# Fitting a minibinder to a patchwork of charge and grease

A surface that mixes exposed hydrophobic side chains with charges and backbone polar groups poses a chemical problem: a binder has to cover the greasy parts without burying their polar neighbors unpaired. This site on a conserved domain protein from Phascolarctobacterium is such a surface, and its partner here is a helical minibinder of 94 residues.

Target sequence: MSLTEQEKLGVMLFHKRNQLGLRQADVAKRIHMQTPTISTYECGVVKNITLATRIKIAQVLDLSLEEILYDSEKDCLKLRRLKE

Starting binder: MSEEEKEALRKAKEAYEKAKELAEEKGEEGLGELSFEEVALMNAFRLLINLAVVISEKEAAKYALEVVKKAKELSDLDELYDYVDEVSRKALKQ

Backbone model:
Amino acid sequence: MSLTEQEKLGVMLFHKRNQLGLRQADVAKRIHMQTPTISTYECGVVKNITLATRIKIAQVLDLSLEEILYDSEKDCLKLRRLKE
Amino acid sequence: MSEEEKEALRKAKEAYEKAKELAEEKGEEGLGELSFEEVALMNAFRLLINLAVVISEKEAAKYALEVVKKAKELSDLDELYDYVDEVSRKALKQ
Repeated sequence: MSLTEQEKLGVMLFHKRNQLGLRQADVAKRIHMQTPTISTYECGVVKNITLATRIKIAQVLDLSLEEILYDSEKDCLKLRRLKE
Repeated sequence: MSEEEKEALRKAKEAYEKAKELAEEKGEEGLGELSFEEVALMNAFRLLINLAVVISEKEAAKYALEVVKKAKELSDLDELYDYVDEVSRKALKQ
């Protein structure tokens, strides 16, 4: 099964959220978004979730920054700058 | 699996692919063009994919079909999302 990067992120968000026992509405509230927005992220249909938004999600879901990277050189370079 | 169930899964896949095309062409806002039924089908197919990573595809398909069937009784997105989460917990927890 060949998944796009946003689809891979969506799968990871789904499983981590369920591991923590959180509903989509719980995540939406914590990052000040609406539940449909979280649903579309987990569905993997949103192509360009911003790095800032992915960082917020990672904080809520206890994910490392490496886990929320799309597997692209661009995202890795942006994360290196933030860590520095 | 019945022919009706096979058709429901096919329609769910079609709704998911339509959502991807809309998001590609019009961005996230374009997803607002989906009907309630299309949103439900998209979520059912995505549930199938998400569950199939950790359980069998056959079992994941059964849970996805539960969402499709229940969605016919629903008209509120919040109820749909809560039901999807309930099914997810059932599938992952035992």

Every structure and binding effect below comes from computation, and none from measurement. Each variant is compared with the parent sequence, meaning the best design so far. Substitutions are always in the binder, and target residues are marked as such.

## 1. E28T

What happens when E28T shortens a glutamate in helix 2?

Result: Predicted binding is essentially unchanged, and the parent sequence stays. E28 rests against target Y41 and V46, while threonine only grazes target T40 and V46. At this stage, a small polar residue seems able to stand in for the charged one.

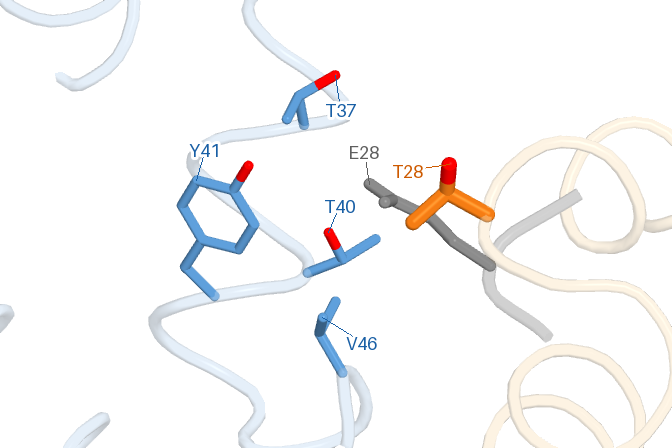
E28T with target T37, T40, Y41 and V46, showing the old side chain in gray, the new one in orange and target residues in blue. Throughout, dashed lines are the polar contacts of just the one model drawn; some don't hold up in repeat predictions, and the text doesn't count them.

## 2. R46L

How does R46L, which puts a hydrophobic residue into helix 3, fare?

Result: Predicted affinity falls. R46 lies against target E42 and C43 and hydrogen-bonds to the backbone of target E7, E42 and C43. A leucine side chain cannot make those bonds, which may explain the loss, though the variant cannot be placed reliably on the target.

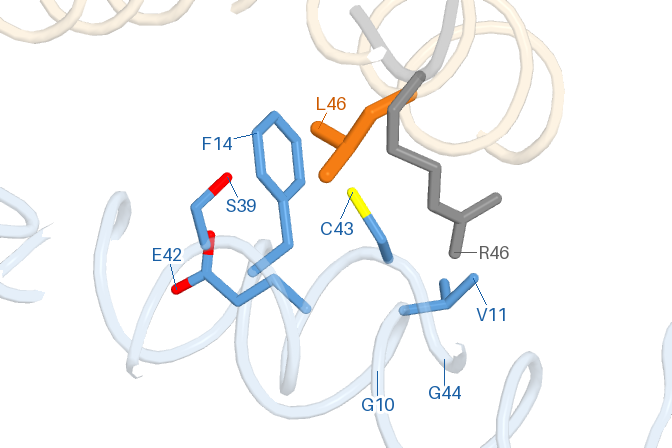
R46L beside target F14, E42 and C43.

## 3. D85E

Does it matter if D85E lengthens an acid in helix 5?

Result: The calculation has no clear preference, so D85 stays. Both acids form a salt bridge with target R17, but glutamate gives up the hydrogen bond to the backbone of target Q24. The charge pair may be the more important interaction.

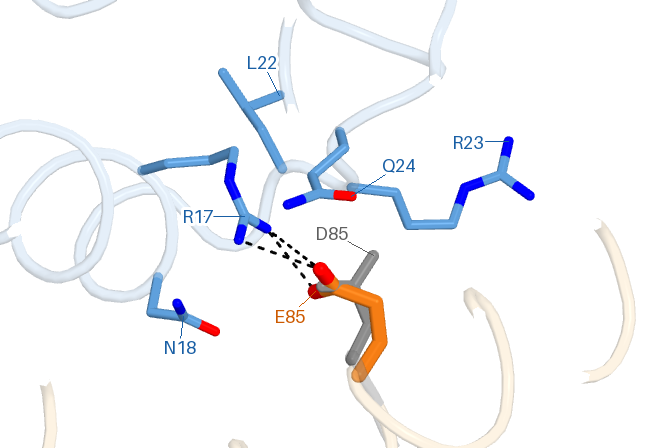
D85E near target R17, R23 and Q24.

## 4. K20W

What does an aromatic ring in helix 1, through K20W, do?

Result: The variant is a poorer predicted binder. Lysine does double duty, pairing its charge with target E7 while lying against target V45. Tryptophan's contacts are uncertain, but it has no charge to preserve the salt bridge, a plausible cost.

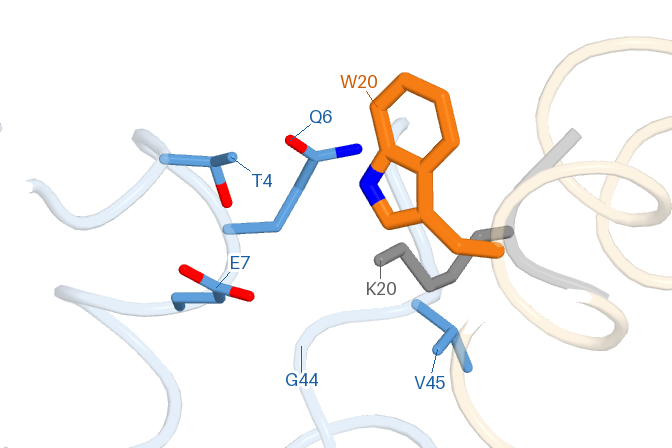
K20W with target E7, G44 and V45.

## 5. N50Q/V53I

What if N50Q/V53I adds a carbon to each of two side chains in helix 3?

Result: Predicted binding is stronger, and this becomes the parent sequence. Q50 keeps asparagine's packing against target V11 and F14 and its backbone hydrogen bond to target H15, while gaining hydrogen bonds to the backbone of target G10 and E42. I53 covers target V11, as valine does, and binder A19 now meets target V45.

Glutamine's longer reach is an appealing explanation, but the substitutions arrive together, so neither can take the credit.

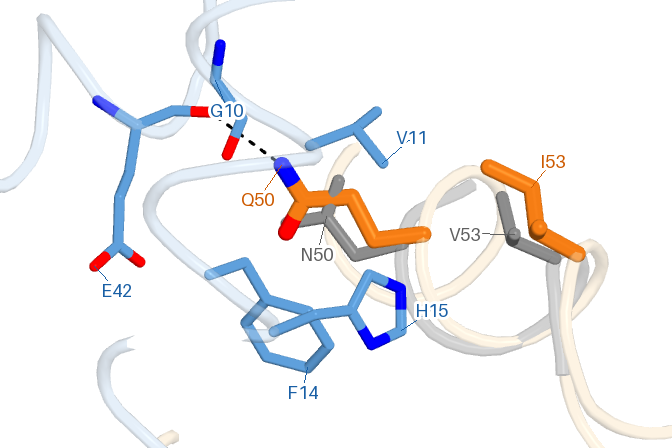
N50Q/V53I among target G10, V11, F14, H15 and E42.

## 6. L47W

How does the design respond when L47W enlarges a hydrophobic residue in helix 3?

Result: Predicted affinity falls sharply. L47 sits against the ring of target F14, and with tryptophan no dependable arrangement of the complex emerges. The indole may be too bulky for a space that suits leucine.

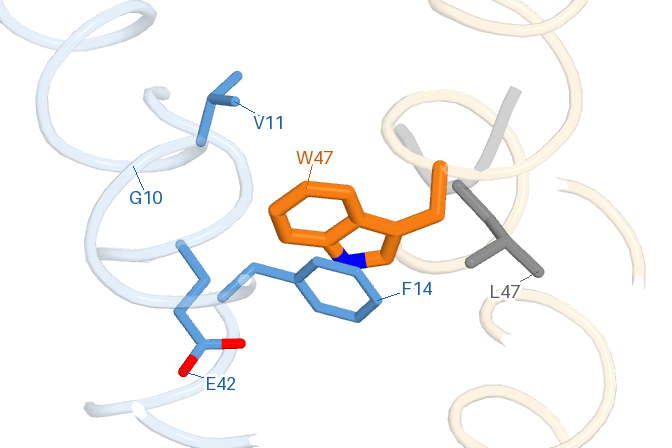
L47W near target V11, F14 and E42.

## 7. E28L

What comes of E28L, an exchange of acid for hydrocarbon in helix 2?

Result: The calculation disfavors it. In this parent sequence, E28 hydrogen-bonds to target Y41 as well as packing against target Y41 and V46. Leucine only brushes that patch, and binder M42 loses touch with target V45. Since threonine is tolerated in the starting design, polarity may matter here more than charge.

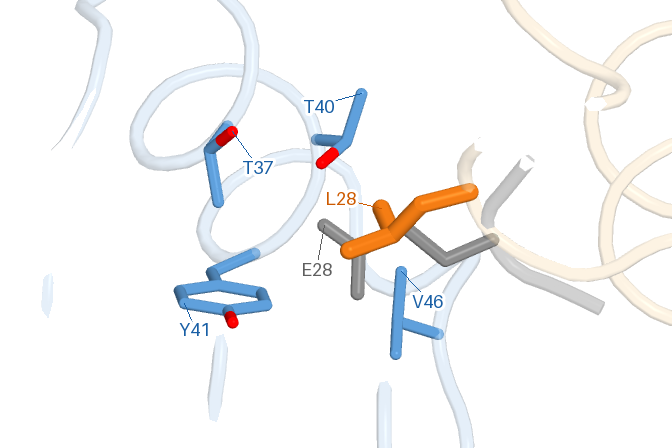
E28L beside target T37, T40, Y41 and V46.

## 8. L31F

Does L31F, which brings a ring to helix 2, change the picture?

Result: Predicted binding is far weaker. L31 nestles against target T40 and V45. A broad, rigid ring may fit poorly there, although the variant's placement is too uncertain to establish a clash.

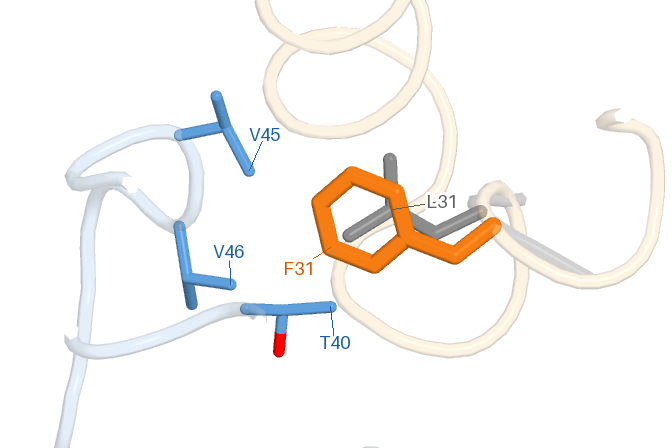
L31F overlaid on the parent sequence's pose, with target T40, V45 and V46.

## 9. S88T

What is the effect of the methyl group that S88T adds to helix 5?

Result: This is a much poorer predicted binder. S88 lies against target F14, and the threonine variant yields no trustworthy complex. Its branch may crowd the ring, or its lower helix propensity may unsettle the binder.

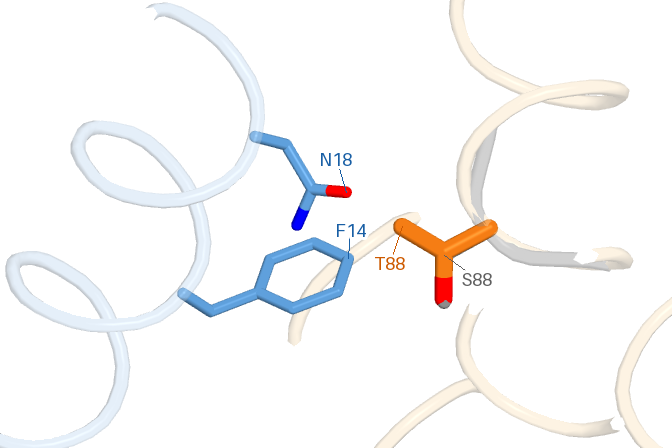
S88T overlaid on the parent sequence's pose, with target F14 and N18.

## 10. E28W/M42I

How does E28W/M42I, spanning helices 2 and 3, compare?

Result: The pair is strongly disfavored by the calculation. In the parent sequence, E28 hydrogen-bonds to target Y41, and M42 contacts target C43 and V45. Losing either the carboxylate or methionine's flexibility could hurt, but the new geometry is unresolved and the effects cannot be separated.

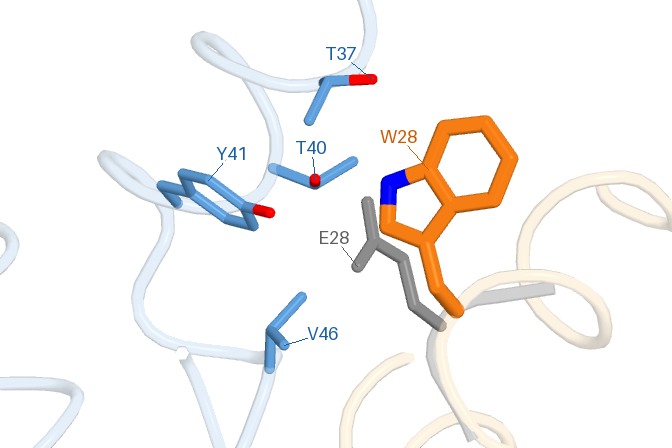
E28W overlaid on the parent sequence's pose, with target T40, Y41 and V46.

## 11. R89Q

What follows when R89Q removes a positive charge from helix 5?

Result: Predicted affinity rises, and R89Q joins the parent sequence. Arginine only skims target N18 and R23, whereas glutamine hydrogen-bonds to target N18. Binder D85 also settles against target R23. Both the new bond and the removal of a positive charge near the target's arginines could contribute.

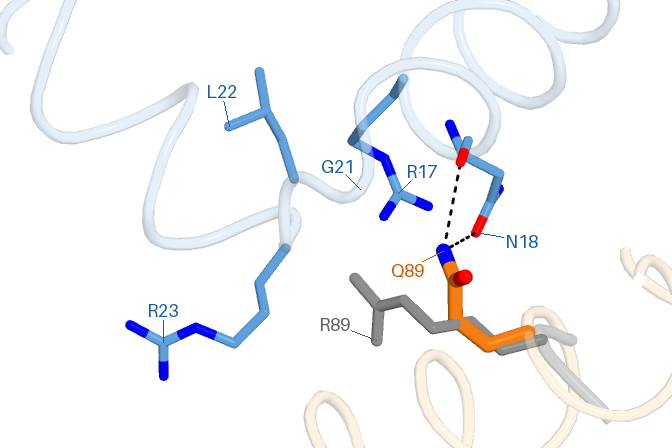
R89Q near target R17, N18 and R23.

## 12. L48F

What about L48F, which trades leucine for phenylalanine in helix 3?

Result: Predicted binding is much stronger, and the substitution is carried forward. Neither residue makes lasting contact with the target, and binder Q50 and V54 actually lose their hydrogen bond and packing, respectively, with target H15. The contacts do not explain the gain. One possibility is that phenylalanine adjusts how the binder's own helices pack.

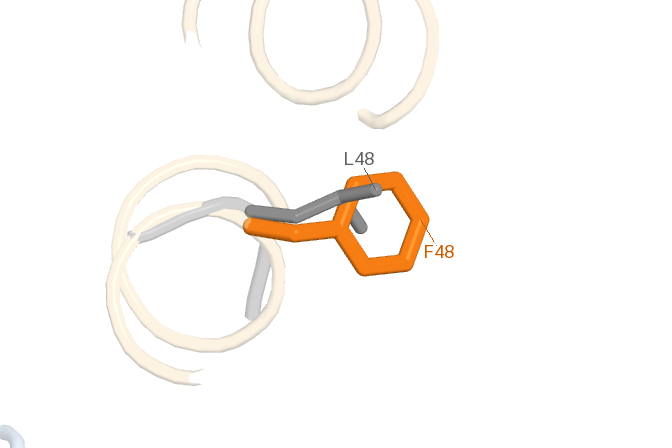
L48F, with no target residue close enough to draw.

## 13. L47V

How does a smaller side chain in helix 3, from L47V, perform?

Result: The modelled interface deteriorates badly. Valine no longer reaches target F14, and a contact gained between binder M42 and target V45 does not compensate. With tryptophan also disfavored, this position appears to need something close to leucine's size and shape.

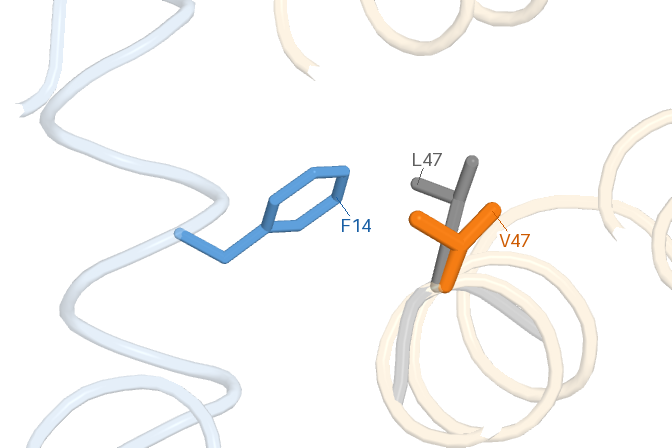
L47V beside target F14.

## 14. E28I

What does the branched side chain of E28I do in helix 2?

Result: There is a large fall in predicted affinity. Isoleucine still touches target V46 but loses both the packing and the hydrogen bond with target Y41. New contacts from binder A23 to target V45 and binder R46 to target E42 do not make up for it. Again, the position seems to prefer a polar residue.

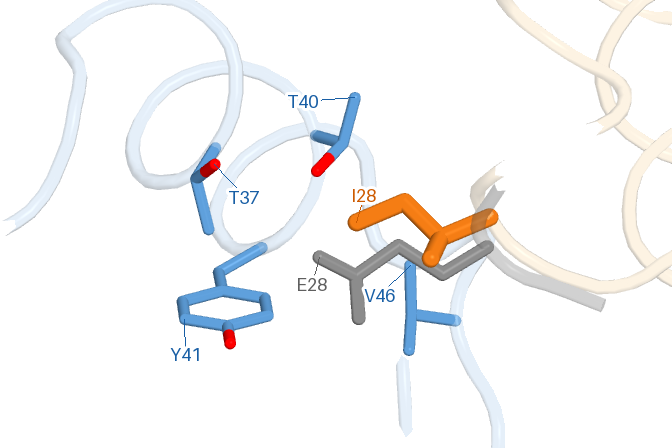
E28I with target T37, T40, Y41 and V46.

## 15. V54K

Does V54K, adding a charge to helix 3, make a difference?

Result: Predicted affinity holds roughly steady, so V54 remains. Lysine lies against target H15, which valine scarcely reaches in this parent sequence. As with L48F, contact with this histidine seems to count for little.

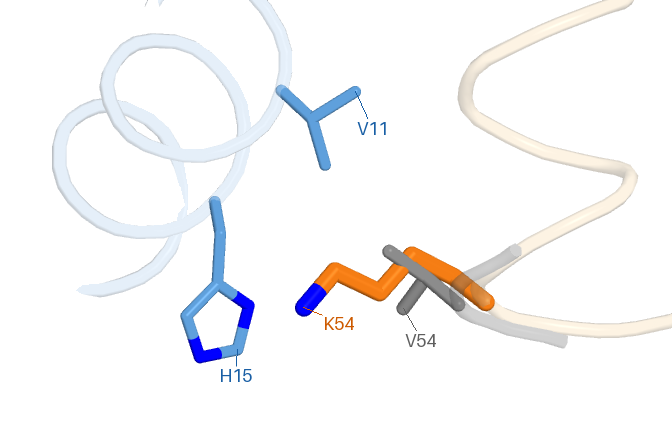
V54K near target V11 and H15.

## 16. A19V/L31V

What if A19V/L31V grows a side chain in helix 1 and trims one in helix 2?

Result: The combination is a far poorer predicted binder. V19 presses on target V45, which alanine only grazes, and binder A23 and R46 gain packing contacts. However, V31 keeps only target T40, and both it and binder Y16 lose target V45. Together with L31F, this suggests that leucine fits position 31 particularly well, though A19V may share the blame.

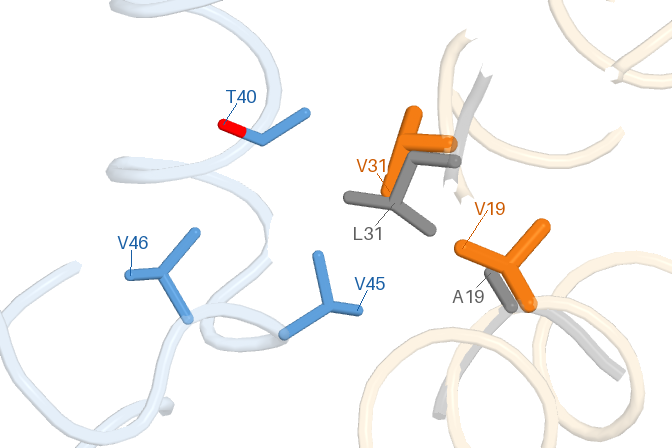
A19V/L31V beside target T40, V45 and V46.

## 17. R46D/I53W

How does R46D/I53W, a charge reversal plus a large ring in helix 3, turn out?

Result: Predicted binding is very much weaker. In this parent sequence, R46 forms a salt bridge with target E42, despite sitting near the like charge of target R17. Aspartate keeps contact with target C43 but loses the bridge, while W53 reaches target L3 as well as target V11.

Binder Y16 loses its hydrogen bond to target E7, and binder Q50 its bond to the backbone of target G10, although contacts with target H15 and V45 are gained. Disrupted polar pairing is a plausible cause, but neither substitution is tested alone.

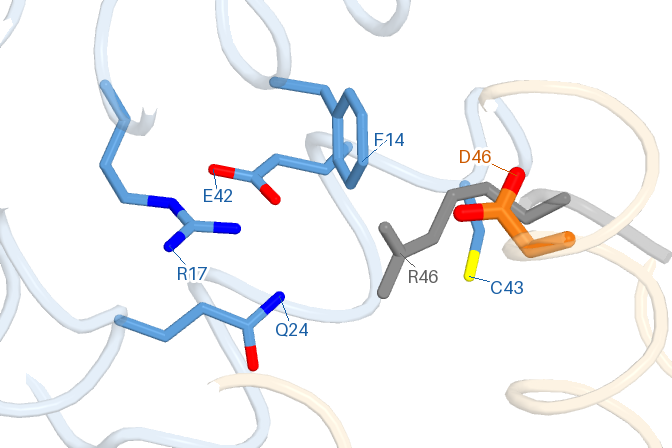
R46D among target F14, R17, E42 and C43.

## What this target wants from a binder

The best design overall carries L48F/N50Q/V53I/R89Q. It is a far better predicted binder than the start, with a confidently modelled interface.

Final binder: MSEEEKEALRKAKEAYEKAKELAEEKGEEGLGELSFEEVALMNAFRLFIQLAIVISEKEAAKYALEVVKKAKELSDLDELYDYVDEVSQKALKQ

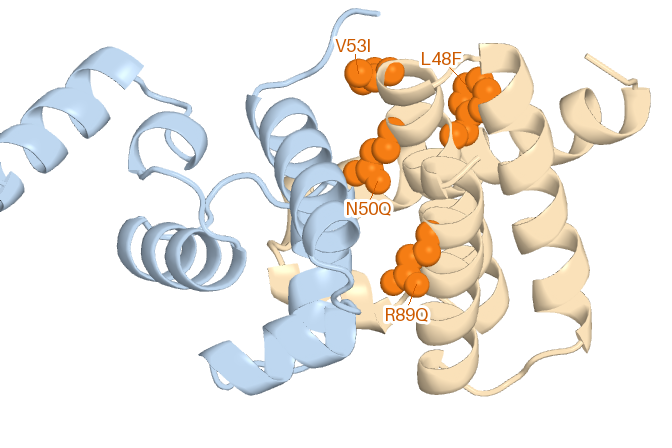
The final complex, with the target in pale blue, the binder in pale orange and the substituted side chains as orange spheres.

The predictions favor closely sized side chains over the hydrophobic patches. Binder L47, Q50, L51, S88 and L92 surround target F14, binder I53 covers target V11, and binder Y16, K20 and L31 meet target V45. Leucine is preferred at positions 31 and 47, and serine over threonine at 88.

Around those patches, they favor matched polar partners: binder Y16 and K20 with target E7, binder E28 with target Y41, binder R46 with target E42, and an acid at binder position 85 with target R17. Salt bridges from binder E24 and D82 to target K47 and R23, respectively, are modelled but not probed.

The calculation also favors Q50 and I53 as a pair, phenylalanine at 48 away from the target, and neutral glutamine at 89, although its hydrogen bond does not persist in the final model. It argues against hydrophobic residues at 28, against giving up the positive charges at 20 and 46, and against resizing the side chains at 31, 47 and 88.